The starting design was an antibody Fv that sat against a largely helical face of ribose 1,5-bisphosphate phosphokinase PhnN. Residues are numbered sequentially along each chain, not by an antibody scheme.

Target: MFSASIERAQNEAPFPIRQGVFVAVAGPSGGGKDSVMAYARERLGNLAGEIVFARRIITRPFAPGGEEHDTRDVPTFEREEAAGAFALSWRANGLCYALPAALDEEMRSGGVVVANVSRAIIPALGERYAHIFPVIVTAPRGVLAERLSRRGRETRDEVLSRLARSEAGELDVPGALVIDNSGPLEQAGERFLEALRKAAAWSDVCDMV

Starting design: VH: EVQLQQSGAELVKPGASVKLSCTASGFTFTKYYMHWVKQRPEQGLEWIGRINLRNGDTKYDPKFQGKATITADTSSNSAYLQLSSLTSEDTAVYYCSRGSALLGLRYWGQGTLVTVSA VL: DIQMTQSPSSLSASLGGKVTITCKASQDISSYLAWYQHKPGKGPRLLIHYADNLQPGIPSRFSGSGSGRDYSFSISNLEPEDIATYYCLQSYYLYTFGGGTKLEIK

Co-folded model of the target and the binder:
Amino acid sequence: MFSASIERAQNEAPFPIRQGVFVAVAGPSGGGKDSVMAYARERLGNLAGEIVFARRIITRPFAPGGEEHDTRDVPTFEREEAAGAFALSWRANGLCYALPAALDEEMRSGGVVVANVSRAIIPALGERYAHIFPVIVTAPRGVLAERLSRRGRETRDEVLSRLARSEAGELDVPGALVIDNSGPLEQAGERFLEALRKAAAWSDVCDMV
Amino acid sequence: EVQLQQSGAELVKPGASVKLSCTASGFTFTKYYMHWVKQRPEQGLEWIGRINLRNGDTKYDPKFQGKATITADTSSNSAYLQLSSLTSEDTAVYYCSRGSALLGLRYWGQGTLVTVSA
Amino acid sequence: DIQMTQSPSSLSASLGGKVTITCKASQDISSYLAWYQHKPGKGPRLLIHYADNLQPGIPSRFSGSGSGRDYSFSISNLEPEDIATYYCLQSYYLYTFGGGTKLEIK
Repeated sequence: MFSASIERAQNEAPFPIRQGVFVAVAGPSGGGKDSVMAYARERLGNLAGEIVFARRIITRPFAPGGEEHDTRDVPTFEREEAAGAFALSWRANGLCYALPAALDEEMRSGGVVVANVSRAIIPALGERYAHIFPVIVTAPRGVLAERLSRRGRETRDEVLSRLARSEAGELDVPGALVIDNSGPLEQAGERFLEALRKAAAWSDVCDMV
Repeated sequence: EVQLQQSGAELVKPGASVKLSCTASGFTFTKYYMHWVKQRPEQGLEWIGRINLRNGDTKYDPKFQGKATITADTSSNSAYLQLSSLTSEDTAVYYCSRGSALLGLRYWGQGTLVTVSA
Repeated sequence: DIQMTQSPSSLSASLGGKVTITCKASQDISSYLAWYQHKPGKGPRLLIHYADNLQPGIPSRFSGSGSGRDYSFSISNLEPEDIATYYCLQSYYLYTFGGGTKLEIK
């Protein structure tokens, strides 16, 4: 049972929204989701006008070199949540997270939306959007532990213990594309870029039926 | 290639109504939103409203409530802007545009000049 | 009901120079902002969407930045074809254009 709380916007239009493709990027800390997403974003060419990389709204301050996100303090976040400003919201690791309600309009316009999300919210996304393309960016546990131990106060063994406790459910996302990011970034980045090209092509074909 | 072809210039009298058209090609019509934008030289650009081309749902800037009516016809791949109770303030160029909130209004018609004159 | 305050309303600069135009929203718009170029006799042209994403085919001398309520648009290495009126457009709640900035090049 995930501890994350999932909140929905009030007065929502009928669901699921059948247009568009939502590329849900998930995976463990240290897996390099943001780097893989940035790699692909910079190399989209003409698709840059067709693919939205959504910014999450998070109750932590923006940090250089990390994910681009919008920031709210908790009272502001809670007021906006109650007012229906979010398509989805959830809690994890003592923080509040949201996707903005305007993503519904992007999806209804037949676009491709890419967002970093918790694995736990993918079922709720599927209730809101008919076409979810889940992508898990990860690496072997030893690689994750090495990357995470370089950040601070934990030893590699302490990180491995924490990762072992948190790895349950990684294979519980049926149909997900799993991208191993243990090697050079461009290998994982090119796989993700290929996935985005497929999502764009699929959305065009599906909407014609 | 995405194209939006607008109807020709209109010269109309105060108090009348006019209906402008925007015919689309090069994309799946019902997949997108169509927007209407008013351009007056001294007032700049103003967003009028938009329509969901799949289901006909509309939203308008409050300034155009009661003035503008946006419709679409999926059989002809066309969107329409009707302006009612015309005054001199309605003299402008009107554009249709395909776009969205986060990707912007990327494709534009050539514009239709409406002149309201006694 | 979001108001957009665009500054300045007009501006003159030299060829090869740099200009910056700002838009301030009446509330946080979460980077739901685009920049347009408009020349007489032509339809508007999208330059930047989602605050800082350059459209395909637009030169890299155009840029956007900002977050929350405060957004900026810059043109470097000004060229004669940059003479135009520039507009921001917020899309967080409905759509609202800024008042525009006429750019002249001396």

At the centre, heavy-chain CDR3 hydrogen-bonded to target Glu106 and laid its Leu102 and Leu103 against target Val52. Heavy-chain Lys31 formed salt bridges with target Asp204 and Asp207, as heavy-chain Arg50 did with target Glu105. The light chain faced a more basic region, around target Arg41, Arg55 and Arg72. All structures and binding outcomes here were computed by a predictive model, not measured.

The first mutant, heavy-chain Lys31→Tyr / light-chain Tyr92→Glu, was a far poorer predicted binder. It could not be placed reliably on the target, so its contacts are unknown. Tyrosine could not have replaced the lysine's salt bridges, whereas light-chain Tyr92 had only grazed the target. The lost positive charge is thus a plausible cause, though neither change was tested alone.

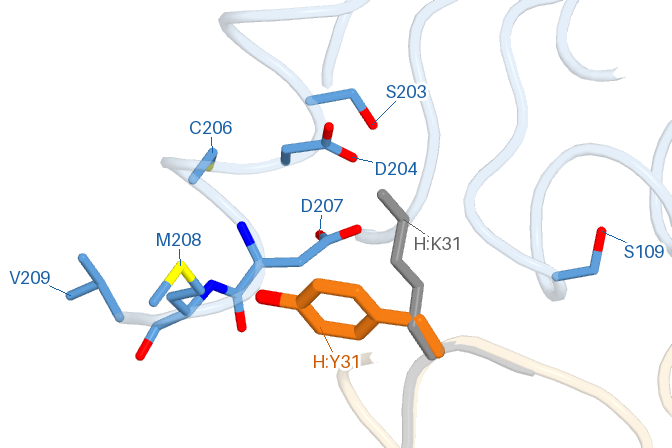
Heavy-chain Lys31→Tyr, overlaid on the earlier pose near target Asp204 and Asp207, with the old side chain gray, the new one orange and target residues blue. In every panel, a dashed line is a polar contact in that particular model; the text goes by what most predictions agree on, which may be fewer bonds.

With light-chain Asn53→Tyr, predicted affinity was much higher. The asparagine had hydrogen-bonded to target Arg41; the tyrosine lay against that arginine and bonded to its backbone, suggesting that a longer, aromatic side chain with a polar tip suited the site. The Fv also shifted, and heavy-chain Tyr33 took over from light-chain Tyr95 in bonding to target Glu105. This became the best design so far.

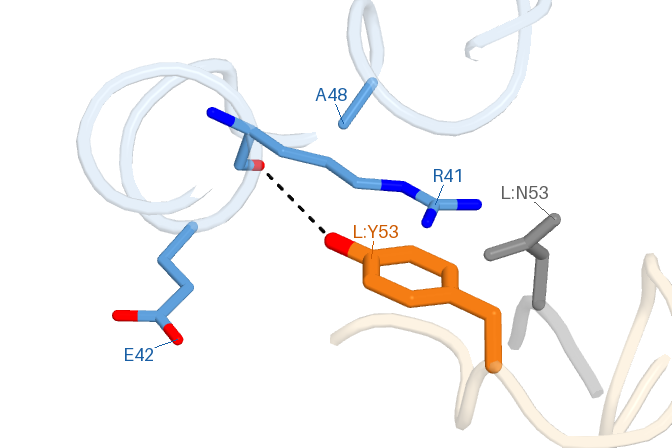
Light-chain Asn53→Tyr beside target Arg41, Glu42 and Ala48.

Heavy-chain Tyr32→His / Tyr33→Phe was predicted to boost binding further. In a shifted pose, the histidine retained its predecessor's contacts with target Glu50 and added a backbone-to-backbone hydrogen bond with target Ser109. The phenylalanine gave up hydrogen bonding to target Glu105 but still covered that residue and Ser109, so the hydroxyl appeared dispensable. Both changes were carried forward and share the credit.

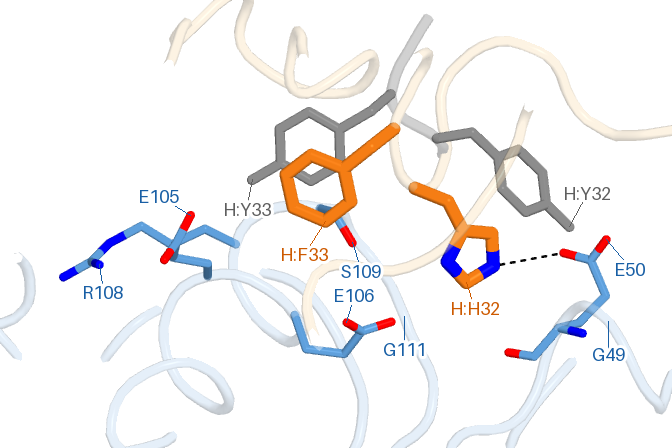
Heavy-chain Tyr32→His / Tyr33→Phe with target Glu50, Glu105 and Ser109.

Predicted affinity was much lower for heavy-chain Asn52→Tyr / light-chain Tyr50→Phe. The new tyrosine kept the asparagine's bond to the backbone of target Arg108 and made further contacts there and at Ser109. The light-chain ring, however, left target Ala54 and Arg55 for Phe53 as the Fv moved. Added bulk or the missing hydroxyl may have unsettled the fit; extra contacts alone do not make a better interface.

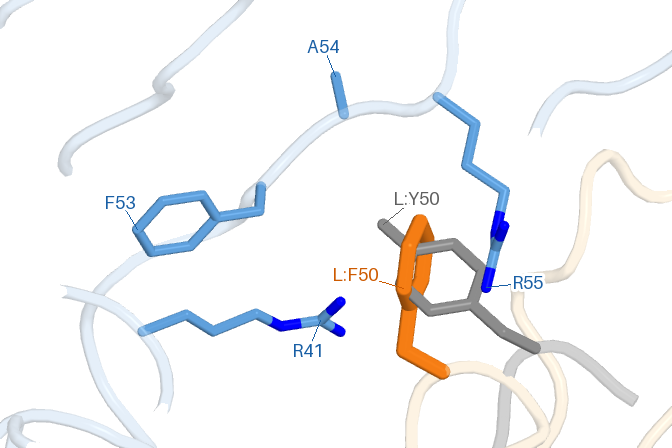
Light-chain Tyr50→Phe near target Phe53, Ala54 and Arg55.

Heavy-chain Thr30→Asp / Ala101→Val left predicted binding about the same and was not kept. The aspartate merely brushed target Met208. The valine added packing against target Glu106 and preserved the alanine's hydrogen bond to it, a backbone interaction that either residue could supply.

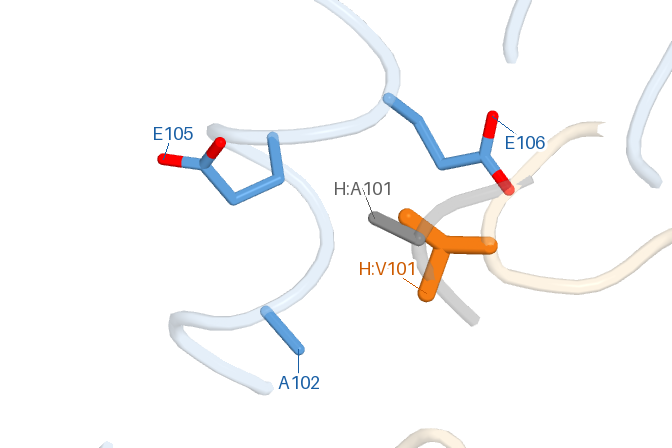
Heavy-chain Ala101→Val with target Ala102, Glu105 and Glu106.

Light-chain Leu94→Gly made no appreciable difference to predicted affinity and was also set aside. Neither residue held a lasting contact with the target, which may explain why the side chain was expendable.

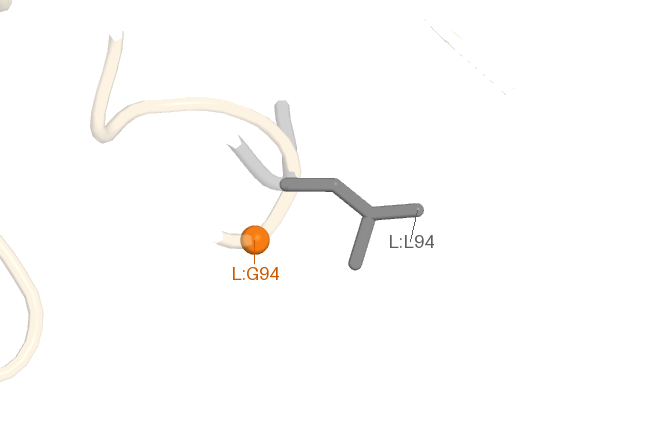
Light-chain Leu94→Gly, with no target residue close enough to draw.

The light-chain Ser31→Tyr mutant was about as good a predicted binder as the best design so far, and did not replace it. A hydrogen bond to target Asp70 gave way to ring packing against that residue and Arg55, apparently an even trade.

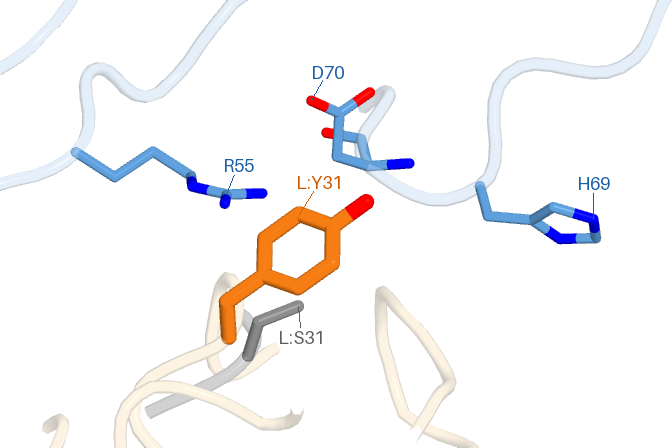
Light-chain Ser31→Tyr beside target Arg55 and Asp70.

Heavy-chain Asn52→Gln / light-chain Asp52→Glu was predicted to diminish binding sharply. No dependable pose emerged. Each change lengthened a side chain by one methylene, which could have spoiled the asparagine's bond to the backbone of target Arg108, or pushed the light-chain acid closer to target Glu68. Even conservative substitutions alter geometry.

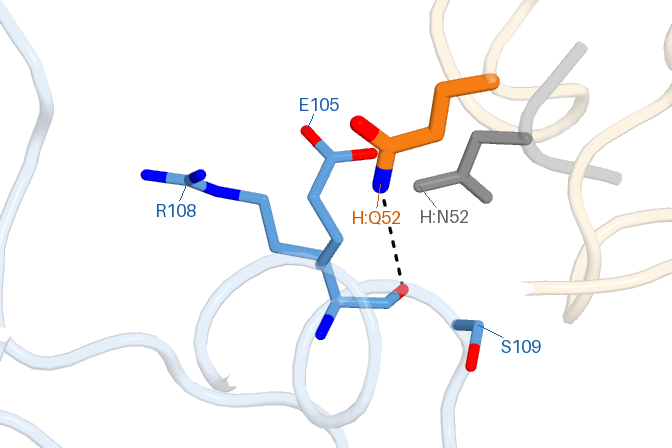
Heavy-chain Asn52→Gln near target Glu105, Arg108 and Ser109.

Heavy-chain Phe29→Ser / light-chain Ser91→Gly gave a better predicted binder and became the best design so far. Direct contacts do not explain this: neither original residue had engaged the target steadily, and the new serine only skimmed target Asp204. The smaller residues may have let the loops settle differently. In the shifted pose, heavy-chain Lys31 packed against target Glu50, heavy-chain Lys59 formed a salt bridge with target Glu12, and light-chain Tyr53 traded packing against target Arg41 for a hydrogen bond to its side chain.

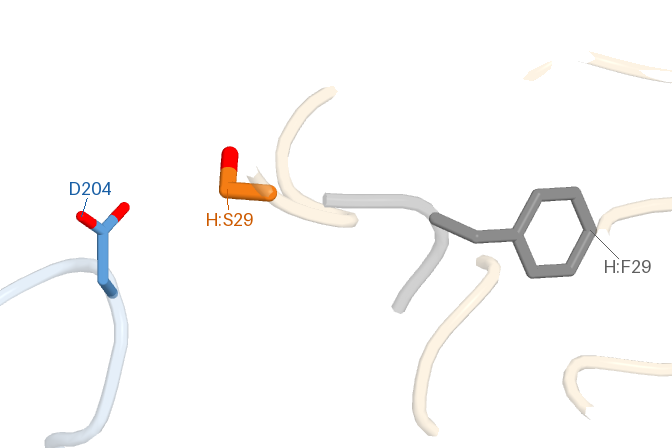
Heavy-chain Phe29→Ser near target Asp204, with the old binder overlaid on the new pose.

For heavy-chain Phe33→Asn / light-chain Tyr53→Phe, predicted affinity was lower. The heavy-chain ring had spanned target Glu105, Arg108 and Ser109, whereas asparagine reached only the serine. The light-chain phenylalanine rested on target Arg41 but, lacking a hydroxyl, lost the hydrogen bonds to that residue and Glu68. Either loss could have mattered.

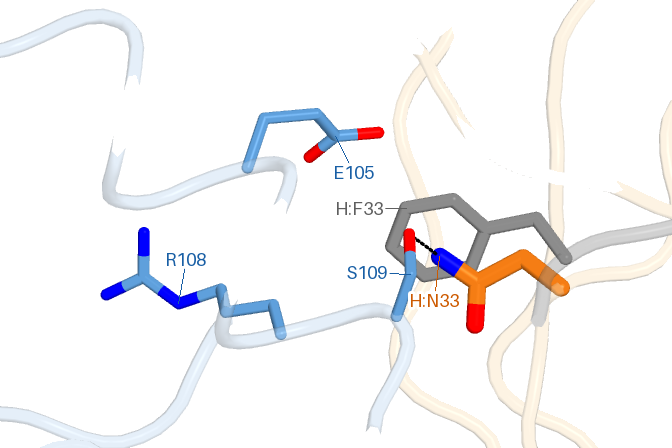
Heavy-chain Phe33→Asn with target Glu105, Arg108 and Ser109.

Heavy-chain Arg50→Ala / Asn52→Tyr produced a far poorer predicted binder, with no trustworthy placement on the target. Alanine could not maintain the arginine's salt bridge to target Glu105. Enlarging heavy-chain Asn52 again coincided with a large predicted loss, although always alongside another change.

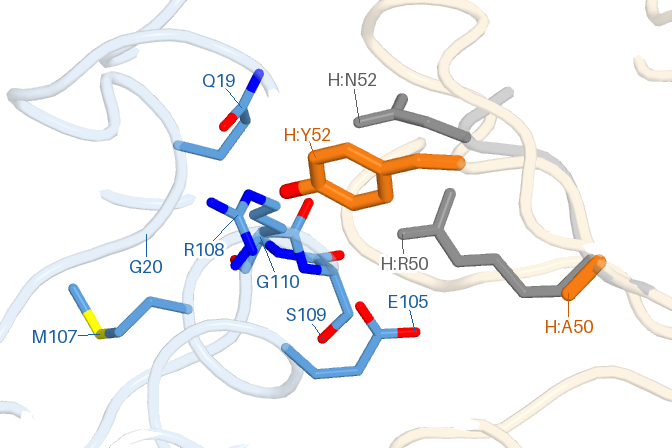
Heavy-chain Arg50→Ala / Asn52→Tyr, overlaid on the earlier pose near target Glu105, Arg108 and Ser109.

Heavy-chain Lys31→Thr / light-chain Tyr32→Gln was predicted to diminish binding. The lysine had bridged target Glu50 and Asp204 and hydrogen-bonded to target Ser203 and the Ala200 backbone; the short, neutral threonine kept only a contact with target Gly110. The tyrosine had covered target Pro100 and Ala102 and bonded to the backbone of target Leu103, a patch that glutamine hardly reached. Both changes thus removed likely anchors, and the pose moved.

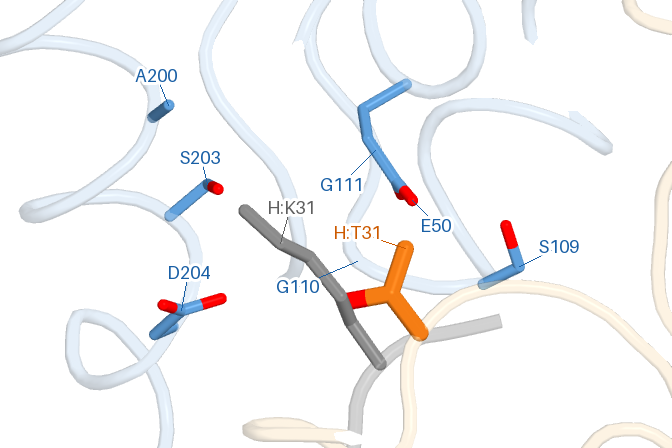
Heavy-chain Lys31→Thr among target Glu50, Gly110, Ser203 and Asp204.

With light-chain Ser30→Glu / Tyr32→Ile, predicted affinity was far lower. Glutamate turned a hydrogen bond with target Arg72 into a salt bridge, but also approached target Glu80, where repulsion may have offset the gain. Isoleucine, like glutamine before it, lost nearly all of the tyrosine's contacts, suggesting that hydrophobicity could not substitute for that ring's shape and hydroxyl.

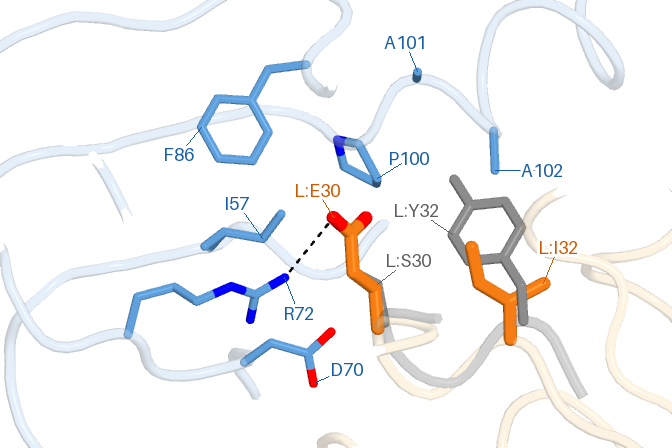
Light-chain Ser30→Glu / Tyr32→Ile with target Arg72, Pro100 and Ala102.

The heavy-chain Ser29→Asp / Phe33→Val mutant was a poorer predicted binder. Aspartate put negative charge near target Glu50 and Asp204, while valine touched only Ser109 of the target stretch that the ring had covered. Light-chain Tyr95 also lost its hold on target Glu105. Repulsion and reduced packing may both have contributed.

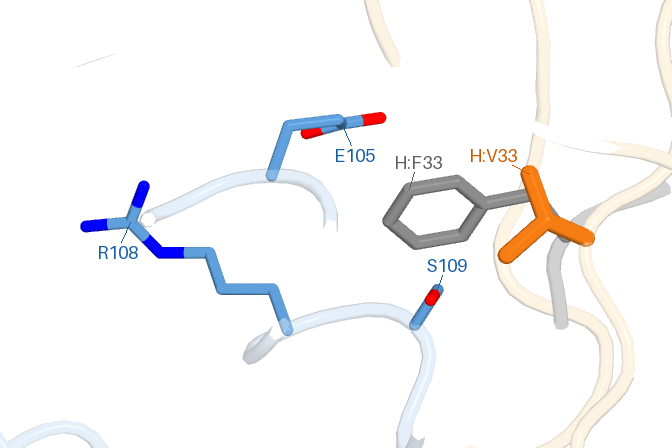
Heavy-chain Phe33→Val beside target Glu105, Arg108 and Ser109.

Predicted affinity was essentially unchanged by heavy-chain Asp57→Tyr / light-chain Tyr93→Phe, which was not kept. Unlike the aspartate, the new tyrosine lay along target Asn11, Glu12 and Ala13, while the light-chain change removed a faint contact with target Glu7. Packing in this region seemed to add little.

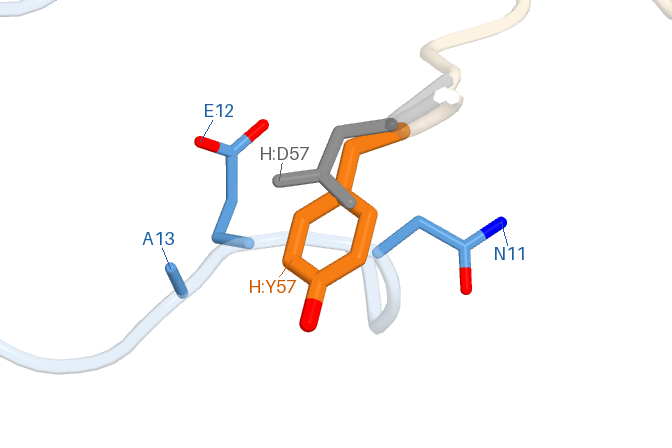
Heavy-chain Asp57→Tyr with target Asn11, Glu12 and Ala13.

The best design overall combined heavy-chain Phe29→Ser / Tyr32→His / Tyr33→Phe with light-chain Asn53→Tyr / Ser91→Gly. It was a far better predicted binder than the start, with a confidently modelled interface.

Final design: VH: EVQLQQSGAELVKPGASVKLSCTASGFTSTKHFMHWVKQRPEQGLEWIGRINLRNGDTKYDPKFQGKATITADTSSNSAYLQLSSLTSEDTAVYYCSRGSALLGLRYWGQGTLVTVSA VL: DIQMTQSPSSLSASLGGKVTITCKASQDISSYLAWYQHKPGKGPRLLIHYADYLQPGIPSRFSGSGSGRDYSFSISNLEPEDIATYYCLQGYYLYTFGGGTKLEIK

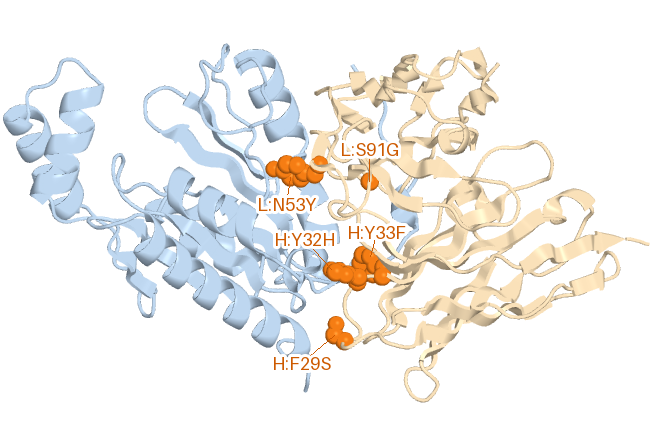
The final complex, with the target pale blue, the binder pale orange and side chains that differ from the start as orange spheres.

The predictions most clearly favored tyrosine at light-chain 53, facing target Arg41, the only gain traced to a single change. Paired changes also pointed to an aromatic ring at heavy-chain 33, a compact asparagine at heavy-chain 52, and tyrosines at light-chain 32 and 50, against target Pro100 and Arg55 respectively. They favored long, positive side chains at heavy-chain 31 and 50 to meet target Glu50, Asp204 and Glu105. Heavy-chain CDR3 still held the centre, bonding to target Glu106 and setting its leucines against target Val52, although those leucines were never varied. Within the limits of paired changes, the predictions argued against removing those positive charges, shrinking those rings, enlarging heavy-chain Asn52, or adding acids beside the target's own carboxylates.